The target is the Wadjet protein JetD C-terminal domain-containing protein from Gammaproteobacteria.

Target sequence: MLPFRRFRLTTAELAETVLPGSRLLVVENEQCIHQLPEVPDTIAILGAGLDLQWLASSQLAGKQLAYWGDMDTWGLLMLARARCHQPTINALLMEQTLFERYAPVSAVAEPTKAQAMVPDGLLHDEANFYRYLLAQERGRLEQEYLSRDRVESAIAAWVGRPVHR

Starting minibinder: RRDIEPEVTESGGLRIRLELENGQIIYFPPPARPELDPETRRRLREGAREVLEEVEREFEESDDRRRFLEELFRRLPELYERIRR

This is the structural model for those sequences.
Amino acid sequence: MLPFRRFRLTTAELAETVLPGSRLLVVENEQCIHQLPEVPDTIAILGAGLDLQWLASSQLAGKQLAYWGDMDTWGLLMLARARCHQPTINALLMEQTLFERYAPVSAVAEPTKAQAMVPDGLLHDEANFYRYLLAQERGRLEQEYLSRDRVESAIAAWVGRPVHR
Amino acid sequence: RRDIEPEVTESGGLRIRLELENGQIIYFPPPARPELDPETRRRLREGAREVLEEVEREFEESDDRRRFLEELFRRLPELYERIRR
């Protein structure tokens, strides 16, 4: 049989694979691939919720790492989990000031809040943002509501940052 | 409906879409490339498919998915340089 019948990598296999590129971007929702600019030398990984343990892989050493998810309590919980596995990961587009800018038009109720306690792994301002979102009746801003120009600008700024060790 | 597919973006970059067992989707980066004309984009897509098929044949008797992917990543930049010329 010439074609590979099934080529599904596990996260364990991913963690042991040498990956190309100097940057890796984790995006919570796969649909957001349509909002991303082409980013040179960058792996994009989208979807699949809570399985982030592979971010601890030593194969990611030397790569510039970022996370972008929904601005709600679940999205910040996922950011916290990513940061626990990979402390050097940067959050993109997950800030209270940005939320407040879009909230009047685009924020909706979060059907179920994640957890009452601020998750471990959030930076100081991110923990404050989590508490803020817990208090909001309309505490969910989905990634899809951010303009393409906003996303491109954030990614361009991230690409210009020095690589962390 | 393959678990690994080459794609050419609107700007003419080549990327590889791969689905993990847990449902996550990986897009491996295109080479940096300005917008390409339609004929060059077609050649790039066809060449990427051919490279994928070559590596599949070489790994036909193997279950080493890691080495398969590493070999694919080694060859795609070579393809891109070849098409540029």

Every structure and outcome here is a computed prediction, and none has been checked by experiment.

We begin with an edit in the binder's second helix: R65->L. The predicted outcome for binding is a decline. Arginine lies against target F7 and L9 and forms a salt bridge with E13, while leucine keeps only L9. Binder D3 and L18 also lose target F7, so the cost may extend beyond the missing charge. The starting design remains the incumbent, our best so far.

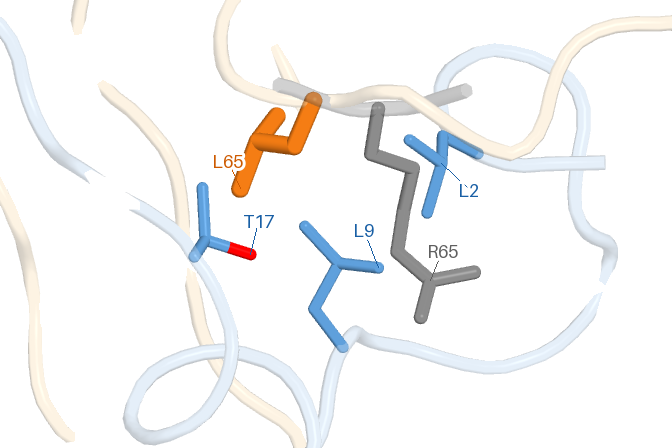
R65->L, with the old binder laid onto the new pose, the old side chain gray, the new one orange, and target L2, L9 and T17 blue. These views use one predicted model apiece and draw its polar contacts as dashes; the description keeps to bonds found in a majority of the models.

Applied to the binder's first helix, F59->K is predicted to be roughly neutral for binding. The side chain trades target F4 for F7, perhaps replacing one nonpolar contact with another through lysine's long carbon chain. The incumbent stays.

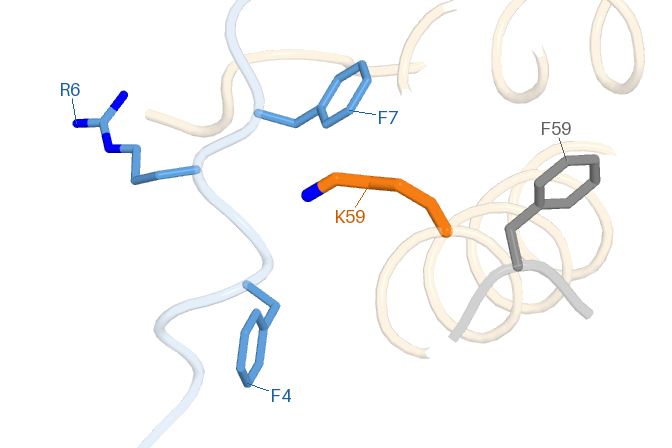
F59->K beside target F4, R6 and F7.

Given L18->Y in the binder's second strand, predicted binding drops. Tyrosine keeps leucine's contact with target F7, reaches L9 and hydrogen-bonds to both backbones. But binder D3 and L69 lose target F7, and binder F68 loses target F4, which may outweigh the local gain. We leave it behind.

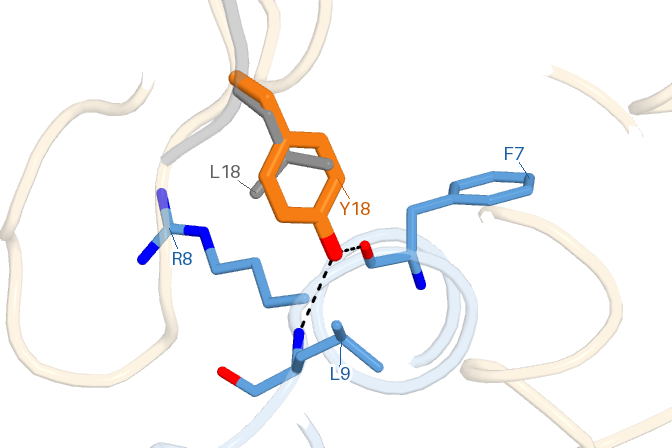
L18->Y beside target F7, R8 and L9.

The flag on L20->G, in a binder loop, is a large predicted affinity gain. Leucine rests on target L9, whereas glycine only grazes R8, so the benefit probably comes from the accompanying shift in pose. The binder's third strand changes register along the target's strand: binder Q24 now pairs its backbone with target L46, and binder I25 and I26 gain target I45 and I33, respectively. This becomes the incumbent.

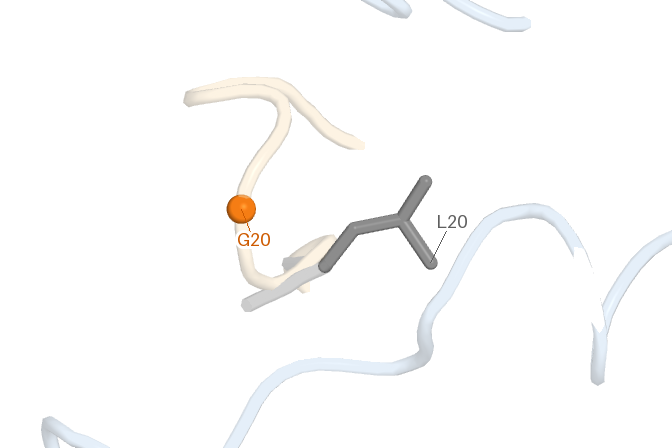
L20->G, with the old binder laid onto the new pose and no target residue near enough to draw.

Edited by I4->W/E19->G, both in loops, the binder is expected to bind far less strongly. Beforehand, I4 sits against target F7, and E19 brushes target R6, F7 and R8. Afterward the binder cannot be placed reliably, so we cannot trace the loss to either edit. Neither is kept.

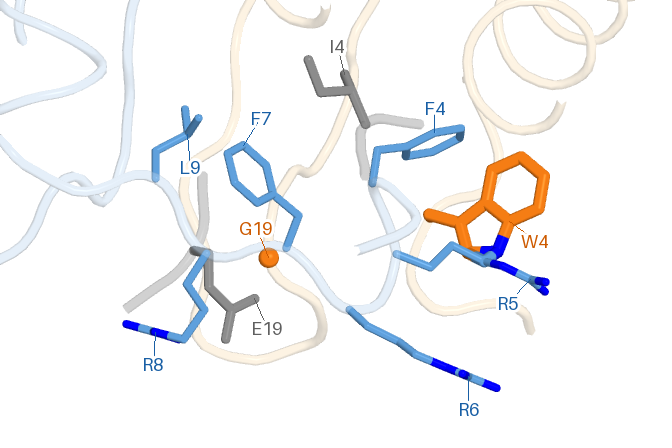
I4->W/E19->G with target residues F4 through L9.

The next round makes a single edit, E19->F, and the modelled outcome for binding is a decline. The ring exchanges glutamate's glancing contacts for hydrophobic ones with target L9 and L14. However, the pose moves, separating binder P30 from target D41 and binder F73 from target T17, which may cost more than the ring earns. The incumbent holds.

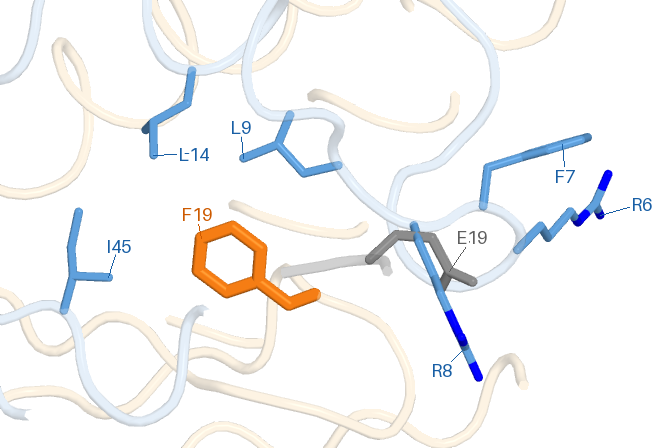
E19->F among target F7, L9, L14 and I45.

Applied to the binder's third strand, F28->W is predicted to be about neutral. Tryptophan preserves the contacts with target E38 and V39 and the backbone bonds to D41 and T42. Its larger ring also leans on target T42 and A44, without evident benefit, so phenylalanine stays.

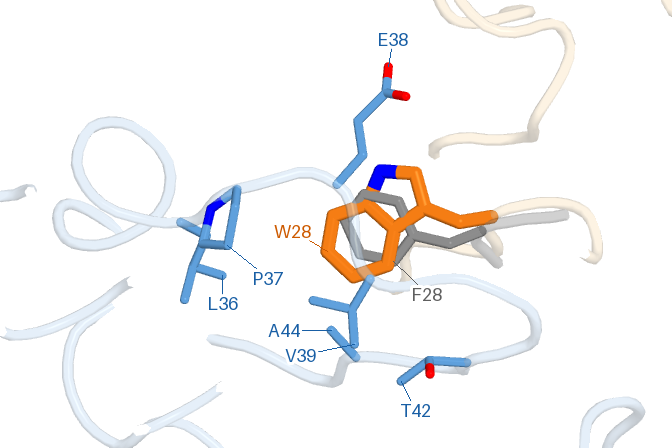
F28->W near target E38, V39, T42 and A44.

Given Y27->M/R65->W, computed binding drops sharply. Methionine retains tyrosine's contacts with target P20 and I43. Tryptophan gives up the salt bridge to target E13 and lies along R5 through R8. The pose shifts, and binder F28 and P29 lose their backbone bonds to target D41. That fraying may explain the result, though neither edit is isolated. Both are dropped.

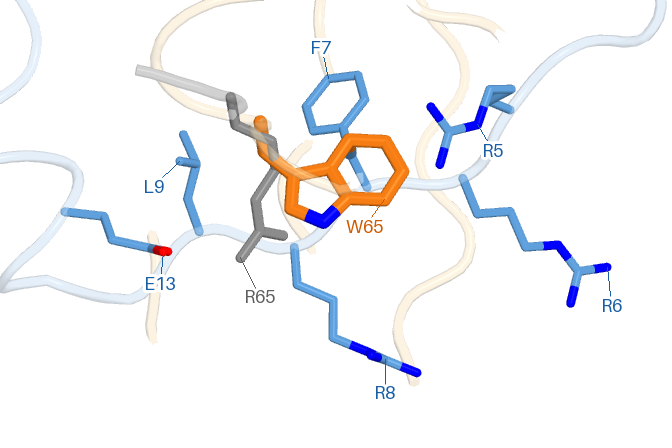
R65->W with target R5 through L9 and E13.

For G20->F/R65->A, the flag is a predicted affinity gain. Where glycine hardly meets the target, phenylalanine settles against T11. Alanine contacts target F7 and L9, giving up arginine's bonds to E13 and the R8 backbone, and binder R15 gains target I33. New nonpolar packing may compensate for the lost bonds. We cannot divide the credit, but neither the glycine nor that salt bridge appears essential. Both edits join the incumbent.

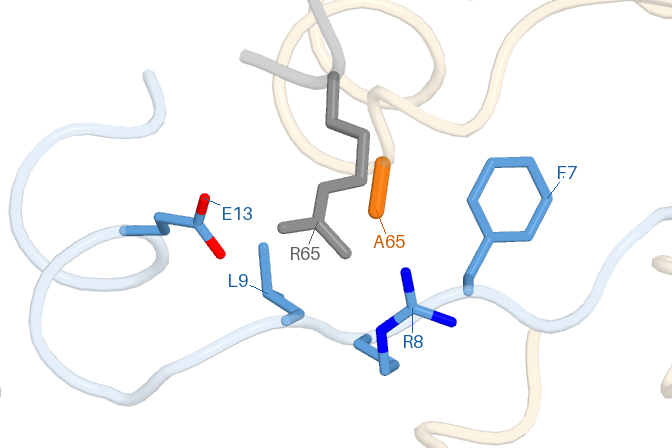
R65->A beside target F7, R8, L9 and E13.

If this new incumbent is edited by F28->W, it is expected to bind far less strongly. Phenylalanine fits against target E38, V39 and T42, but tryptophan now only skims D41, T42 and I43. Binder positions 28 and 29 lose their backbone pairing, and binder F20 leaves target T11. Room for the larger ring apparently depends on the rest of the binder. We keep F28.

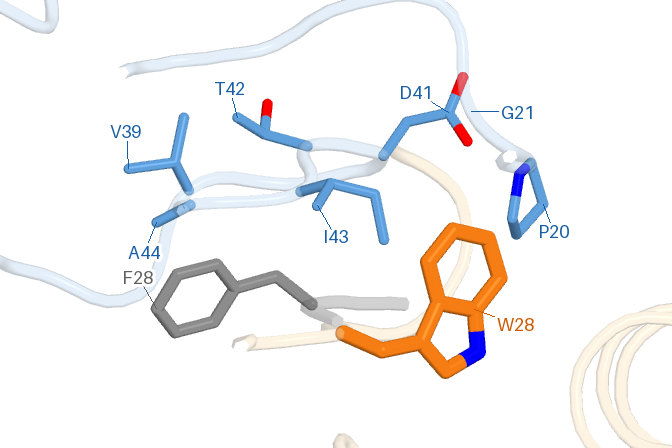
F28->W near target V39, D41, T42 and I43.

Now the edits are Q24->M/A32->R, and the predicted outcome is a steep decline in binding. In the binder's third strand, Q24 hydrogen-bonds to target E30 and pairs with the L46 backbone; methionine merely brushes target I45 and L46. Binder loop position 32 has no stable contact before or after. The lost bonds are a plausible cause, though arginine could act indirectly. The incumbent stays.

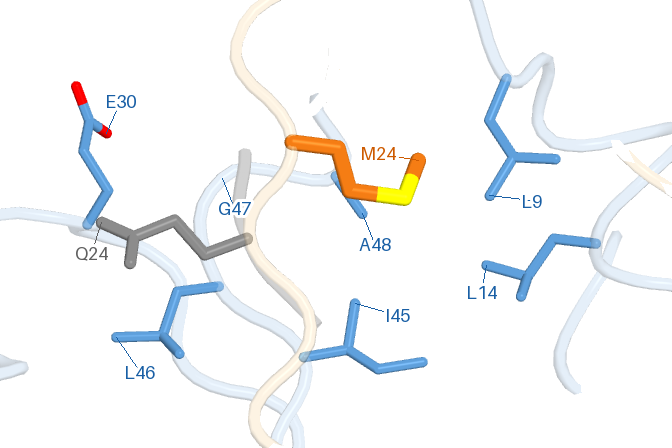
Q24->M with target E30, I45 and L46.

Applied together, Y27->L/P29->N are predicted to be highly detrimental to binding. Binder position 27 leaves target P20 and I43 for I33, A44 and L46, while asparagine keeps the bond to target D41 and adds bonds to V39 and T42. Binder I25 pairs with target L46, as it does in the starting design, and binder Q24 loses its bond to target E30. The strand seems to slip back to its earlier register. We discard the pair.

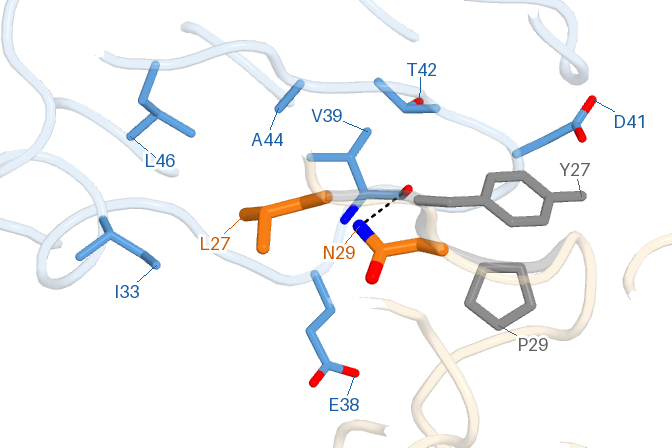
Y27->L/P29->N along target I33, V39, D41, A44 and L46.

Given R1->S/Q24->M, modelled binding drops. At the binder's tip, a faint contact with target R6 gives way to packing against R8. Methionine keeps the backbone bond to target L46 and touches E30 and I33, but cannot replace glutamine's hydrogen bond. That may contribute, as may binder R15 and F20 losing target I33 and T11. Neither edit carries forward.

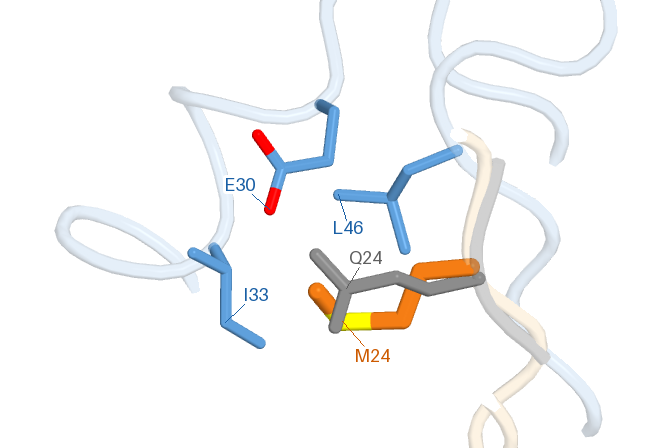
Q24->M beside target E30, I33 and L46.

The flag on P29->N alone is a predicted affinity loss. Proline, just past the binder's third strand, pairs with the backbone of target D41; asparagine only grazes P40 and D41, and the pose shifts. Since both designs carrying this asparagine rearrange, proline's rigidity may help hold the strand in place. It stays.

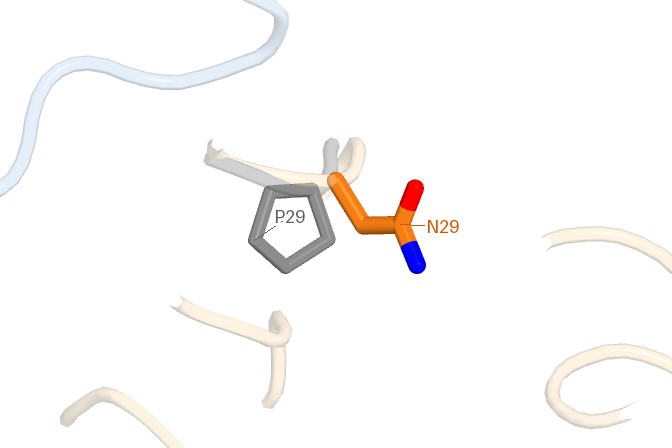
P29->N, with no target residue near enough to draw.

Edited by Q24->M alone, the binder is expected to bind less strongly. Contact with target E30 and backbone pairing with L46 survive, but the hydrogen bond to E30 goes. Binder F20 and E70 even gain contacts, which points to glutamine's amide as the missing piece. The incumbent is unchanged.

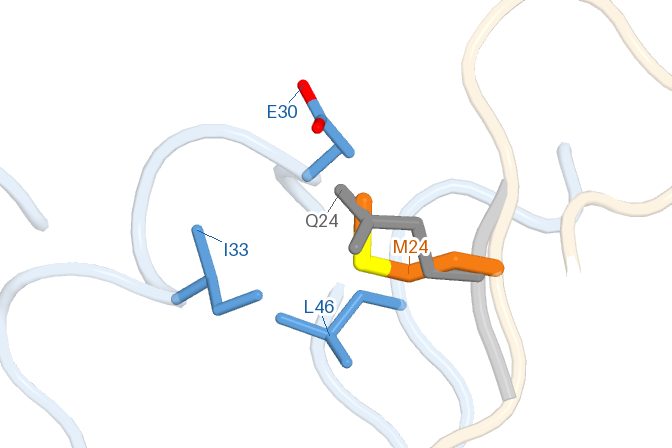
Q24->M with target E30, I33 and L46.

Another round makes the edit Q24->E. The computed outcome for binding is a large decline. Only the backbone pairing with target L46 remains at this position. Glutamate has nearly glutamine's shape, but replaces a hydrogen-bond donor with a negative charge that probably repels target E30. We keep glutamine.

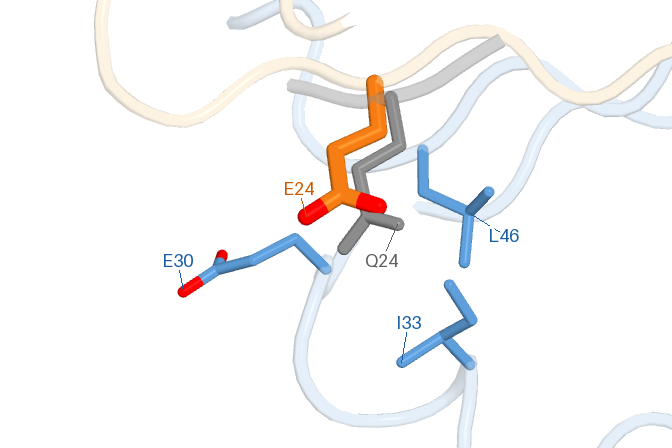
Q24->E with target E30, I33 and L46.

The best design is the incumbent from round nine. It differs from the start by L20->F/R65->A and is predicted to bind far better, with a confidently modelled interface.

Final sequence: RRDIEPEVTESGGLRIRLEFENGQIIYFPPPARPELDPETRRRLREGAREVLEEVEREFEESDDARRFLEELFRRLPELYERIRR

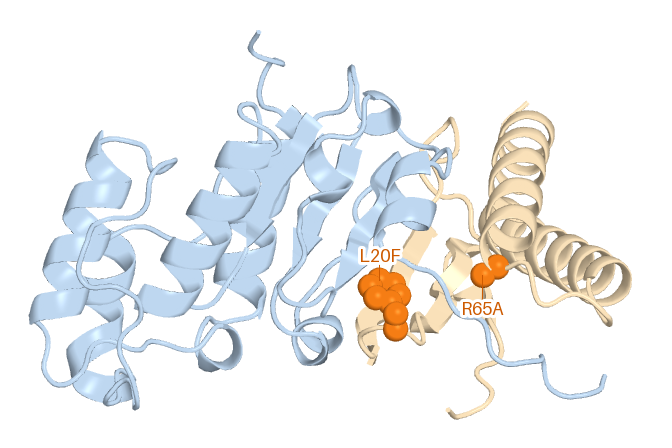
The final complex, with the target pale blue, the binder pale orange, and the side chains from L20->F/R65->A as orange spheres.

So what does this target want? The predictions favor a binder strand paired in a particular register, with binder Q24, I26, F28 and P29 bonded to the backbones of target L46, A44, T42 and D41, respectively. They favor a neutral hydrogen-bond donor at binder position 24, facing target E30, then hydrophobic or aromatic side chains from 25 through 28, and proline at 29.

Around that strand, they favor nonpolar packing: binder A65, F68 and L69 cover target F7 and L9, binder F73 lies against target L19, P20 and I43, and binder F20 meets target T11. The support for F20 and A65 comes only as a pair.

They disfavor methionine or a negative charge at binder position 24, asparagine at 29 and, in the final design, tryptophan at 28. Above all, they discourage adding local contacts at the expense of that strand pairing.